User: The target is an antibiotic biosynthesis monooxygenase from Pseudomonadota, and the binder is a 94-residue minibinder.

Target sequence: MISRRTLIGWLALAPLLASAEENQQQAPKSDTAEQMYGLIGQLVAAPGKRDELASILINGIAGMPGCLSYIVSNDLQDDNALWVTEVWQSKAQHGASLSLDSVRQAIAKGRPLIAGFGQRVETLPLGGQGV

Starting binder sequence: SEIFEKALDNANESSLRWALDFFEFEIGELERLAEKIKNTKDKDERRKLLDEAEEILESLNAEYLAKAFEKKGYTDAAKAIREAVAEIAKKLAQ

Model: Everything said here about structure or binding is a computer prediction; none of it has been measured.

User: The first candidate combines Ser1Asn, Phe4Tyr and Ser59His. In the starting binder, Ser1 has no steady contact, Phe4 on helix 1 only grazes the target's Ala115 and Gly116, and Ser59 on helix 3 rests against the target's Arg111. How should this variant be ranked against the starting design?

Model: Above it, by prediction, so all three mutations are carried forward into a new incumbent. His59 now reaches the target's Pro112 as well as Arg111, and Tyr4 sits more firmly on Gly116. Asn1 still touches nothing steadily, and binder Leu20 loses its contact with the target's Trp10. The larger His side chain may help by covering more surface, but the three mutations came together and none can be credited alone.

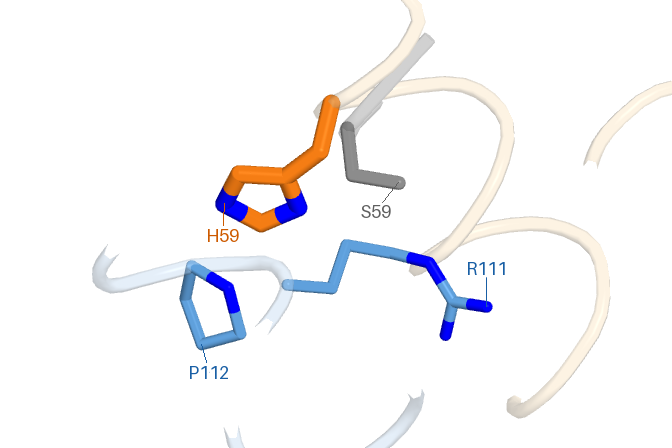
Close-up of Ser59His beside target residues Arg111 and Pro112, with the old side chain in gray, the new one in orange and the target in blue. Dashes in these pictures mark polar contacts in a single prediction; the description keeps to bonds found in a majority of the models.

User: Next come Arg17Gln + Trp18Gly + Ala80Gln. On helix 2, Arg17 lightly touches the target's Arg120, while Trp18 lies across Gly41, Gln42, Leu43, Phe117 and Arg120. Ala80, on helix 5, has no steady contact. Is binding preserved, improved or reduced?

Model: Reduced, according to the model, and the incumbent stays. Gln17 packs against the target's Leu13 and Arg120, and Gln80 gains Leu7, but Gly18 merely grazes Phe117 and Arg120. Glycine has no side chain to replace the broad aromatic surface of Trp, which probably outweighs the small gains.

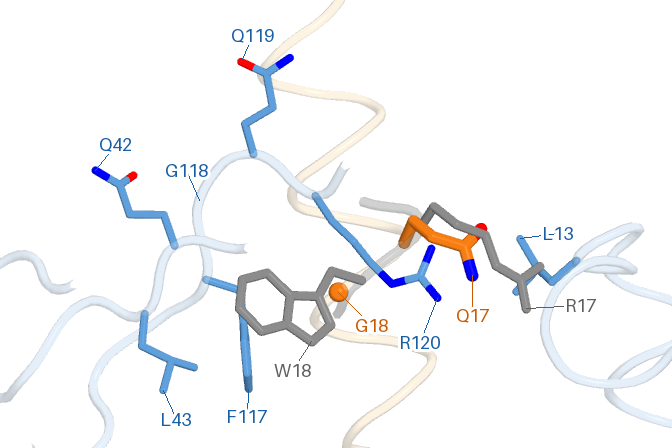
Close-up of Trp18Gly and Arg17Gln near target residues Gln42, Leu43, Phe117 and Arg120.

User: Take Leu20Trp + Ile56Gln + Ala77Val on the incumbent. Leu20, on helix 2, packs on the target's Leu11; Ile56, on helix 3, packs on Arg111; Ala77, on helix 5, brushes Leu7 and Leu11. Is this a stronger binder than the incumbent, or a weaker one?

Model: A much weaker one, the prediction says, so the incumbent is unchanged. Trp20 does find the target's Leu7 and Trp10, and binder Phe22 gains Arg111. However, Gln56 loses its hold on Arg111 and Val77 has no steady contact. Swapping greasy Ile for polar Gln may contribute, though the contacts don't show which mutation does the most harm.

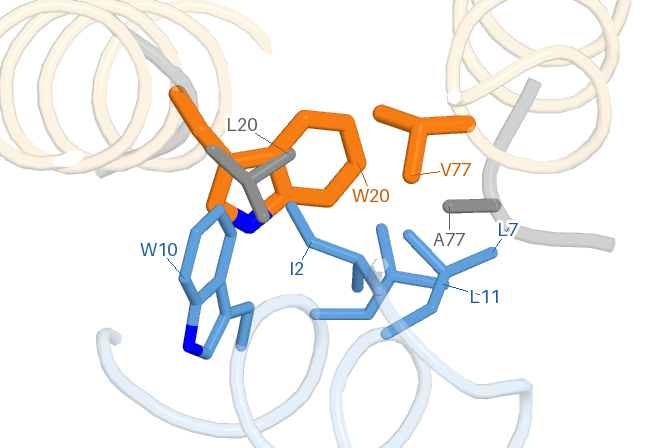
Close-up of Leu20Trp and Ala77Val near target residues Leu7, Trp10 and Leu11.

User: Now Ala7Ser + Glu26Asn. Ala7, on helix 1, touches nothing steadily. Glu26, on helix 2, packs against the target's Arg111 and forms a salt bridge with it. Where does this candidate rank against the incumbent?

Model: It is predicted to rank above, and both mutations are kept in the new incumbent. Asn26 trades the salt bridge for a hydrogen bond to Arg111 and still packs there. Ser7 lightly touches Ala115, Gly116 and Phe117. Elsewhere, binder Ser15 gains a hydrogen bond to the backbone of Phe117, while Phe22 moves from Ile107 to Arg111. Losing a salt bridge wouldn't normally suggest a gain; the added Ser15 bond may help, but the contacts don't settle the matter.

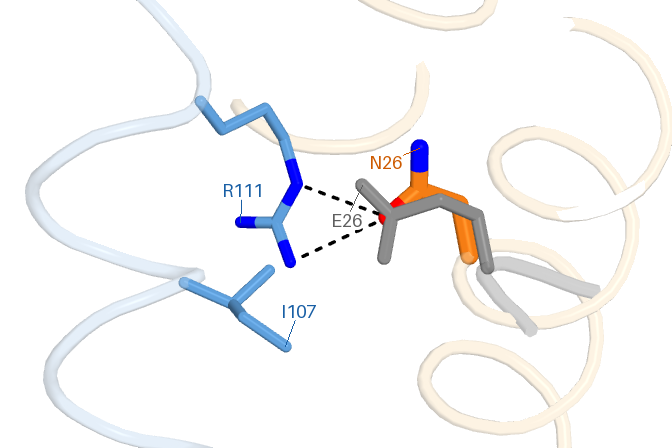
Close-up of Glu26Asn beside target residues Ile107 and Arg111.

User: On that design, consider Arg17Gln + Trp18Gly + Glu24Lys. Arg17 still only brushes the target's Arg120, and Trp18 still covers Gly41, Gln42, Leu43, Phe117 and Arg120. Glu24, also on helix 2, lightly touches Leu11 and Ala14. Is binding preserved, improved or reduced?

Model: Binding is expected to be reduced, and the incumbent stands. Lys24 packs on the target's Trp10 and Leu17, and Phe25 and Glu29 of the binder gain contact with Arg104. Against that, Gly18 barely meets Phe117 and Arg120, and Ser15 loses its hydrogen bonds to the backbone of Phe117, Gly118 and Gln119. Losing the Trp surface is the likeliest cause, though this candidate alone can't prove it.

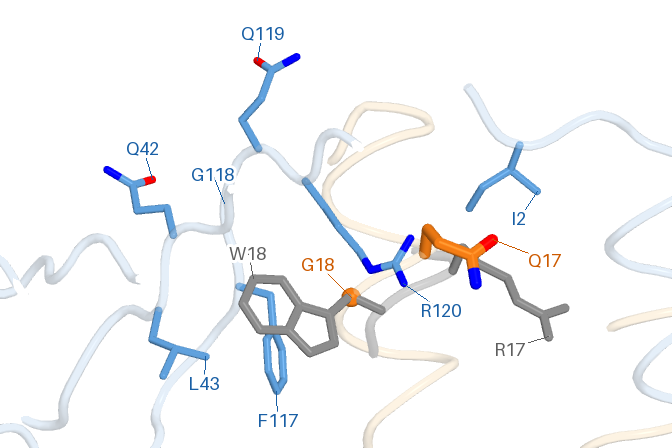
Close-up of Trp18Gly and Arg17Gln near target residues Gln42, Leu43, Phe117 and Arg120.

User: What about Trp18Gly + Phe25Tyr? Trp18 has the contacts just described, and Phe25, further along helix 2, packs on the target's Ile107. Which describes it better, a stronger binder than the incumbent or a weaker one?

Model: A weaker one, as modelled; nothing is carried forward. Tyr25 keeps its place on Ile107, and binder Phe22 gains that residue too. Gly18 again only skims Phe117 and Arg120, and Ser15 gives up its bonds to the backbone of Phe117 and Gln119. Since position 25 holds its contact, the lost Trp surface looks the more probable reason.

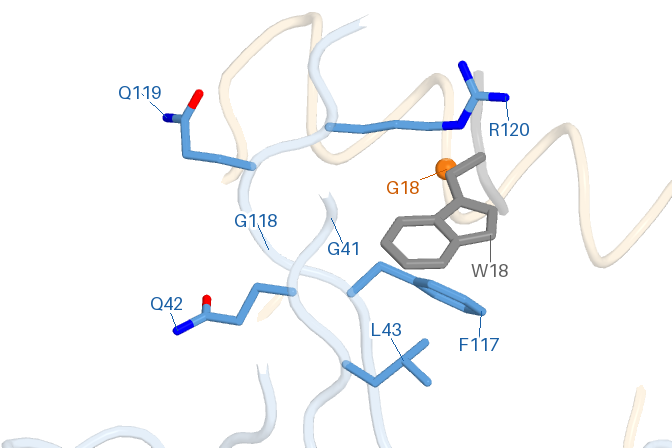
Close-up of Trp18Gly near target residues Gly41, Gln42, Leu43, Phe117 and Arg120.

User: Next is Ser14Tyr + Glu24Ile. Ser14, on helix 2, hydrogen-bonds to the backbone of the target's Arg120, and Glu24 lightly touches Leu11 and Ala14. How should it be ranked against the incumbent?

Model: Far below, by prediction, so the incumbent remains. Tyr14 packs on Arg120 but no longer makes the backbone hydrogen bond, and Ser15 loses its bonds to Phe117 and Gln119. Ile24 does pack on Trp10, and binder Arg17 forms a salt bridge with the target's Glu122. A bulky Tyr may fit poorly where a small Ser sat, but Glu24Ile changed at the same time.

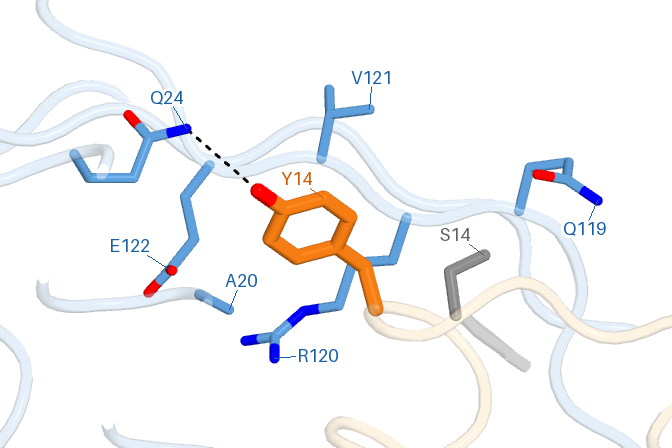
Close-up of Ser14Tyr near target residues Gln119, Arg120, Val121 and Glu122.

User: Then Tyr4Phe + Trp18Gly + Arg32Tyr. In the incumbent, Tyr4 packs on the target's Phe117, and Trp18 keeps its broad contact. Arg32, at the far end of helix 2, packs on Arg104 despite the like charge. Is binding preserved, improved or reduced?

Model: The prediction is reduced binding, and the incumbent is kept. Tyr32 still packs on Arg104, now without the like charge. Phe4 only grazes Ile114 and Ala115, Gly18 is left with a backbone-to-backbone hydrogen bond to Phe117, and the Ser15 bonds disappear. Easing the charge clash evidently doesn't make up for the rest, with the missing Trp surface a likely factor.

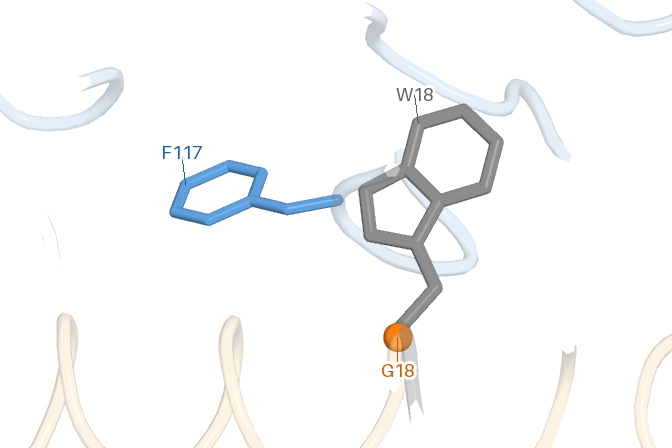
Close-up of Trp18Gly beside target residue Phe117, with the old binder laid onto the new pose.

User: Now Asp21Glu + Glu24Lys. Asp21, on helix 2, forms a salt bridge with the target's Arg120, and Glu24 has its light touch on Leu11 and Ala14. Is the result a stronger binder than the incumbent, a weaker one, or neither?

Model: Neither; it is predicted to bind about equally well, so the incumbent isn't replaced. Glu21 shows no steady contact, while Lys24 packs on Trp10 and binder Phe25 gains Arg104. The new contacts may offset the lost salt bridge.

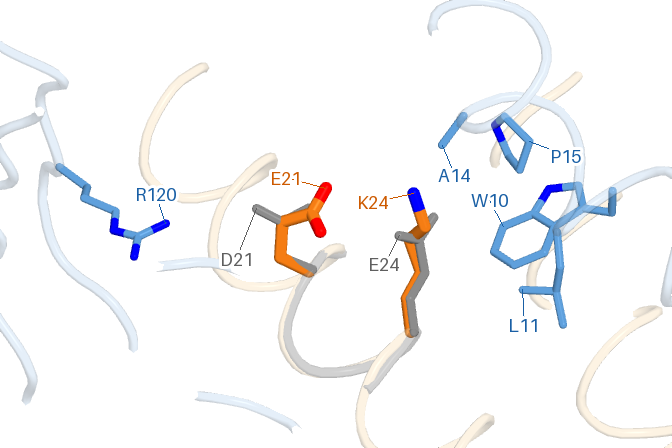
Close-up of Glu24Lys and Asp21Glu near target residues Trp10, Leu11, Ala14 and Arg120.

User: Suppose Lys43Pro joins that pair, giving Asp21Glu + Glu24Lys + Lys43Pro. Lys43, on helix 3, has no steady contact with the target. Where does this rank against the incumbent?

Model: Roughly level, in the model's estimate, and the incumbent stays. Glu21 keeps the salt bridge with Arg120 this time, Lys24 packs on Trp10 and Leu17, and Phe25 again gains Arg104. Pro43 touches nothing steadily, which fits its having little visible effect on binding.

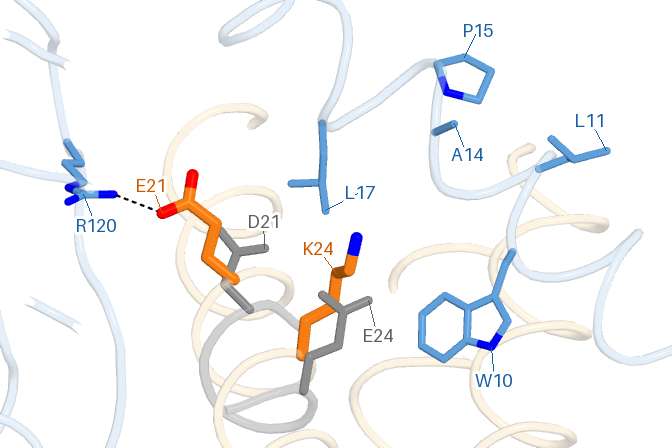
Close-up of Glu24Lys and Asp21Glu near target residues Trp10, Leu17 and Arg120.

User: Consider Ser14Asp + Glu24Asp + Phe25Glu. Ser14 bonds to the backbone of Arg120, Glu24 grazes Leu11 and Ala14, and Phe25 packs on Ile107. Is binding preserved, improved or reduced?

Model: Strongly reduced, as predicted, with nothing carried forward. Asp14 packs on Arg120 but sits near the like-charged Glu122 of the target. Asp24 hydrogen-bonds to Ser3 and packs on Arg5, while Glu25 still lies against Ile107. The salt bridge from binder Asp21 to Arg120 is gone, though Ser7 gains contacts with Gly116 and Phe117. Putting a charged side chain against greasy Ile107 is a plausible problem, but the three mutations can't be separated.

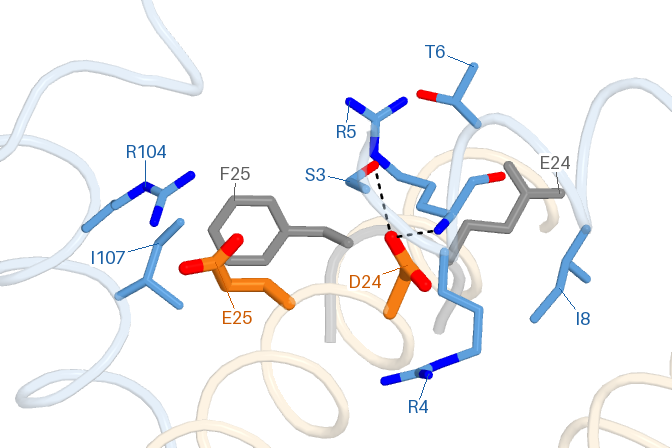
Close-up of Glu24Asp and Phe25Glu near target residues Ser3, Arg5, Arg104 and Ile107.

User: Next, Ser15Met + Asn26Asp + Glu83Ile. Ser15 packs on Gly118 and hydrogen-bonds to the backbone of Phe117, Gly118 and Gln119. Asn26 packs on and hydrogen-bonds to Arg111, and Glu83, on helix 5, is not in steady contact. Stronger than the incumbent, or weaker?

Model: Weaker, the prediction suggests, and the incumbent holds. Met15 packs on Gly118 and Gln119 but its side chain can't make those hydrogen bonds. Asp26 forms a salt bridge with Arg111, yet binder Glu55 and Ile56 both lose that same residue. Ile83 stays out of contact. The lost polar bonds at position 15 are a reasonable explanation, not an isolated one.

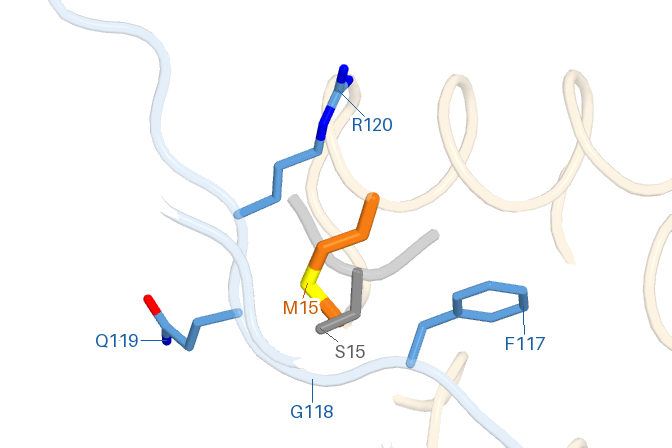
Close-up of Ser15Met near target residues Phe117, Gly118, Gln119 and Arg120.

User: And Phe25Met + Asn26Asp + Glu83Asp? Phe25 packs on Ile107, Asn26 holds Arg111, and Glu83 is free of the target. How does it rank against the incumbent?

Model: Far below, by prediction; the incumbent is unchanged. Met25 actually touches more of the target, meeting Leu98, Arg104 and Ile107, and Asp26 forms a salt bridge with Arg111. But binder Glu29 loses its salt bridge with Arg104, and Ser15 loses its bond to Gln119. Those losses may matter, though the contacts don't fully explain so large a drop.

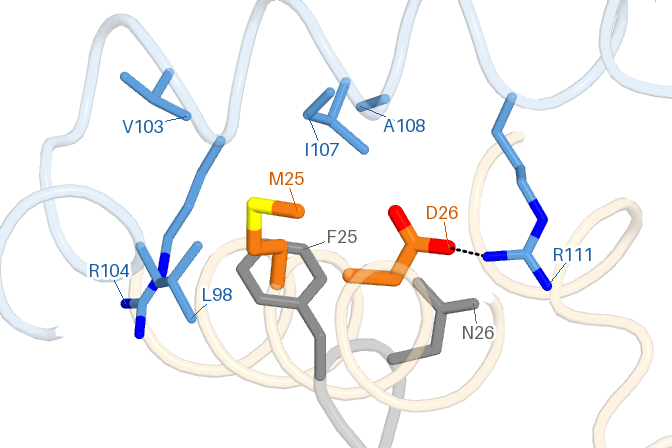
Close-up of Phe25Met and Asn26Asp near target residues Leu98, Arg104, Ile107 and Arg111.

User: Now Arg17Gln + Glu24Lys, with Trp18 left in place. Arg17 grazes Arg120, and Glu24 grazes Leu11 and Ala14. Is binding preserved, improved or reduced?

Model: Preserved, as far as the prediction can tell, so the incumbent stays. Gln17 still grazes Arg120, Lys24 packs on Trp10, and binder Phe22 gains Ile107. The comparison is instructive: the same pair with Trp18Gly added was predicted to be worse. That isolates the loss of Trp18 as harmful in this setting.

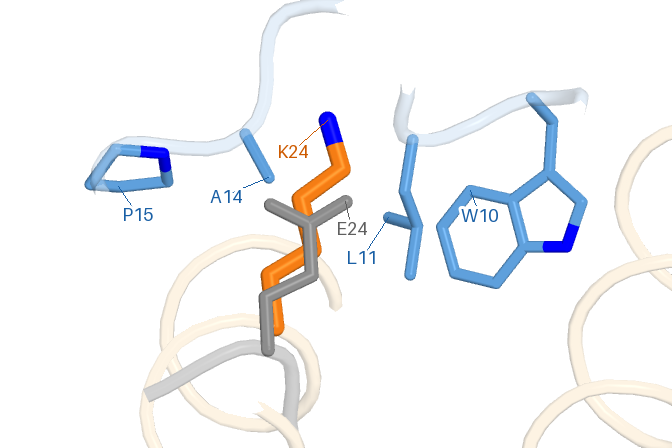
Close-up of Glu24Lys near target residues Trp10, Leu11, Ala14 and Pro15.

User: Try Glu55Arg + Ile56Val + Glu87Gly. On helix 3, Glu55 forms a salt bridge with the target's Arg111 and Ile56 packs on it; Glu87, on helix 5, brushes Ile2. Stronger, weaker or neither?

Model: Neither; the modelled binding is about equal, and the incumbent is retained. Arg55 and Gly87 have no steady contact, but Val56 still packs on Arg111. Val is greasy like Ile, which may be why that contact survives. The Glu55 salt bridge seems dispensable here, unless another of the mutations compensates.

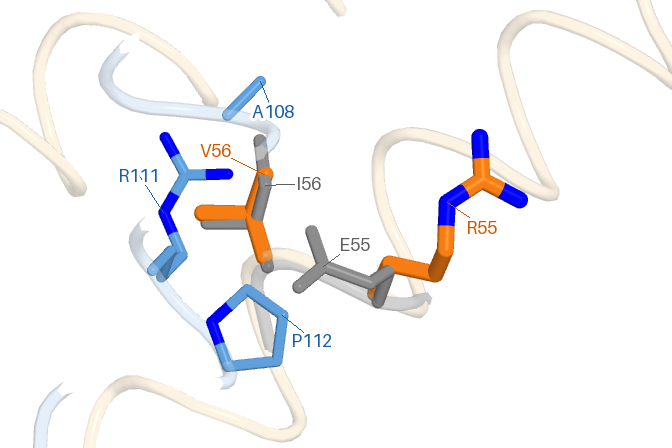
Close-up of Glu55Arg and Ile56Val near target residues Ala108, Arg111 and Pro112.

User: Consider Ser15Asn + Trp18Ile + Arg32Ala. Ser15 bonds to the backbone of Phe117, Gly118 and Gln119, Trp18 spans Gly41 to Leu43 plus Phe117 and Arg120, and Arg32 packs on Arg104. How should it be ranked against the incumbent?

Model: Far below, by prediction, and the incumbent stays. The model finds no placement it can trust for this variant, so there are no new contacts to interpret. Ile offers less surface than Trp and no aromatic ring, which may contribute, but the mutations can't be told apart.

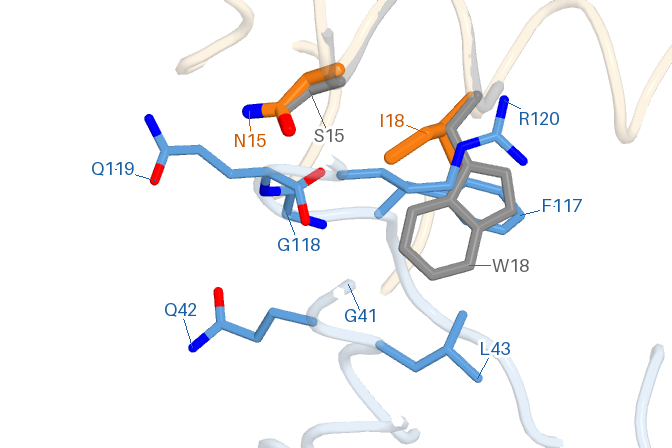
Close-up of Trp18Ile and Ser15Asn near target residues Gln42, Leu43, Phe117 and Arg120, with the variant laid onto the earlier design's pose.

User: Which design does that leave as the overall best, and what does this target want from a binder?

Model: The best is the incumbent carrying Ser1Asn, Phe4Tyr, Ala7Ser, Glu26Asn and Ser59His, predicted to bind far better than the starting design.

Final binder sequence: NEIYEKSLDNANESSLRWALDFFEFNIGELERLAEKIKNTKDKDERRKLLDEAEEILEHLNAEYLAKAFEKKGYTDAAKAIREAVAEIAKKLAQ

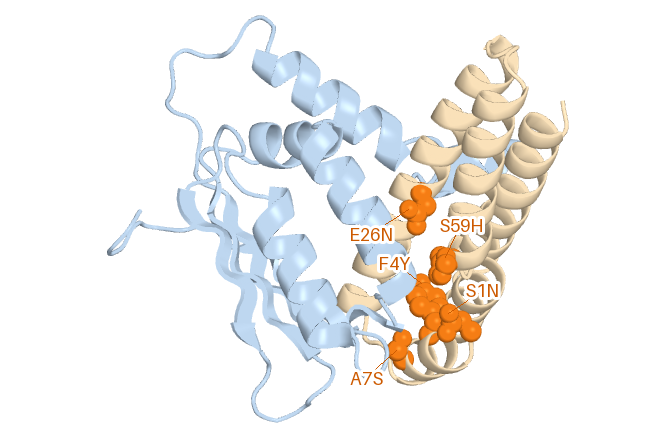
The whole final complex, with the target in pale blue, the binder in pale orange and the side chains that differ from the start as orange spheres.

The predictions favor a helix 2 that presents a large aromatic at position 18, spread over the target's Gly41 to Leu43, Phe117 and Arg120. This is the best-supported lesson; Gly there is to be avoided. Beside it, small hydroxyl side chains at 14 and 15 suit the exposed backbone from Phe117 to Arg120. Tyr or Asp at 14, and Met or Asn at 15, appear only in weaker candidates, always with other mutations.

Position 25 seems to want Phe against Ile107: Glu and Met come with large predicted losses, while Tyr was tried only alongside Trp18Gly. Around Arg111, Asn26, a greasy residue at 56 and His59 make a good combination, though their separate contributions are unproven. An acid at 21 can pair with Arg120, and Glu serves about as well as Asp. Position 24 tolerates Lys, near Trp10, provided Trp18 stays.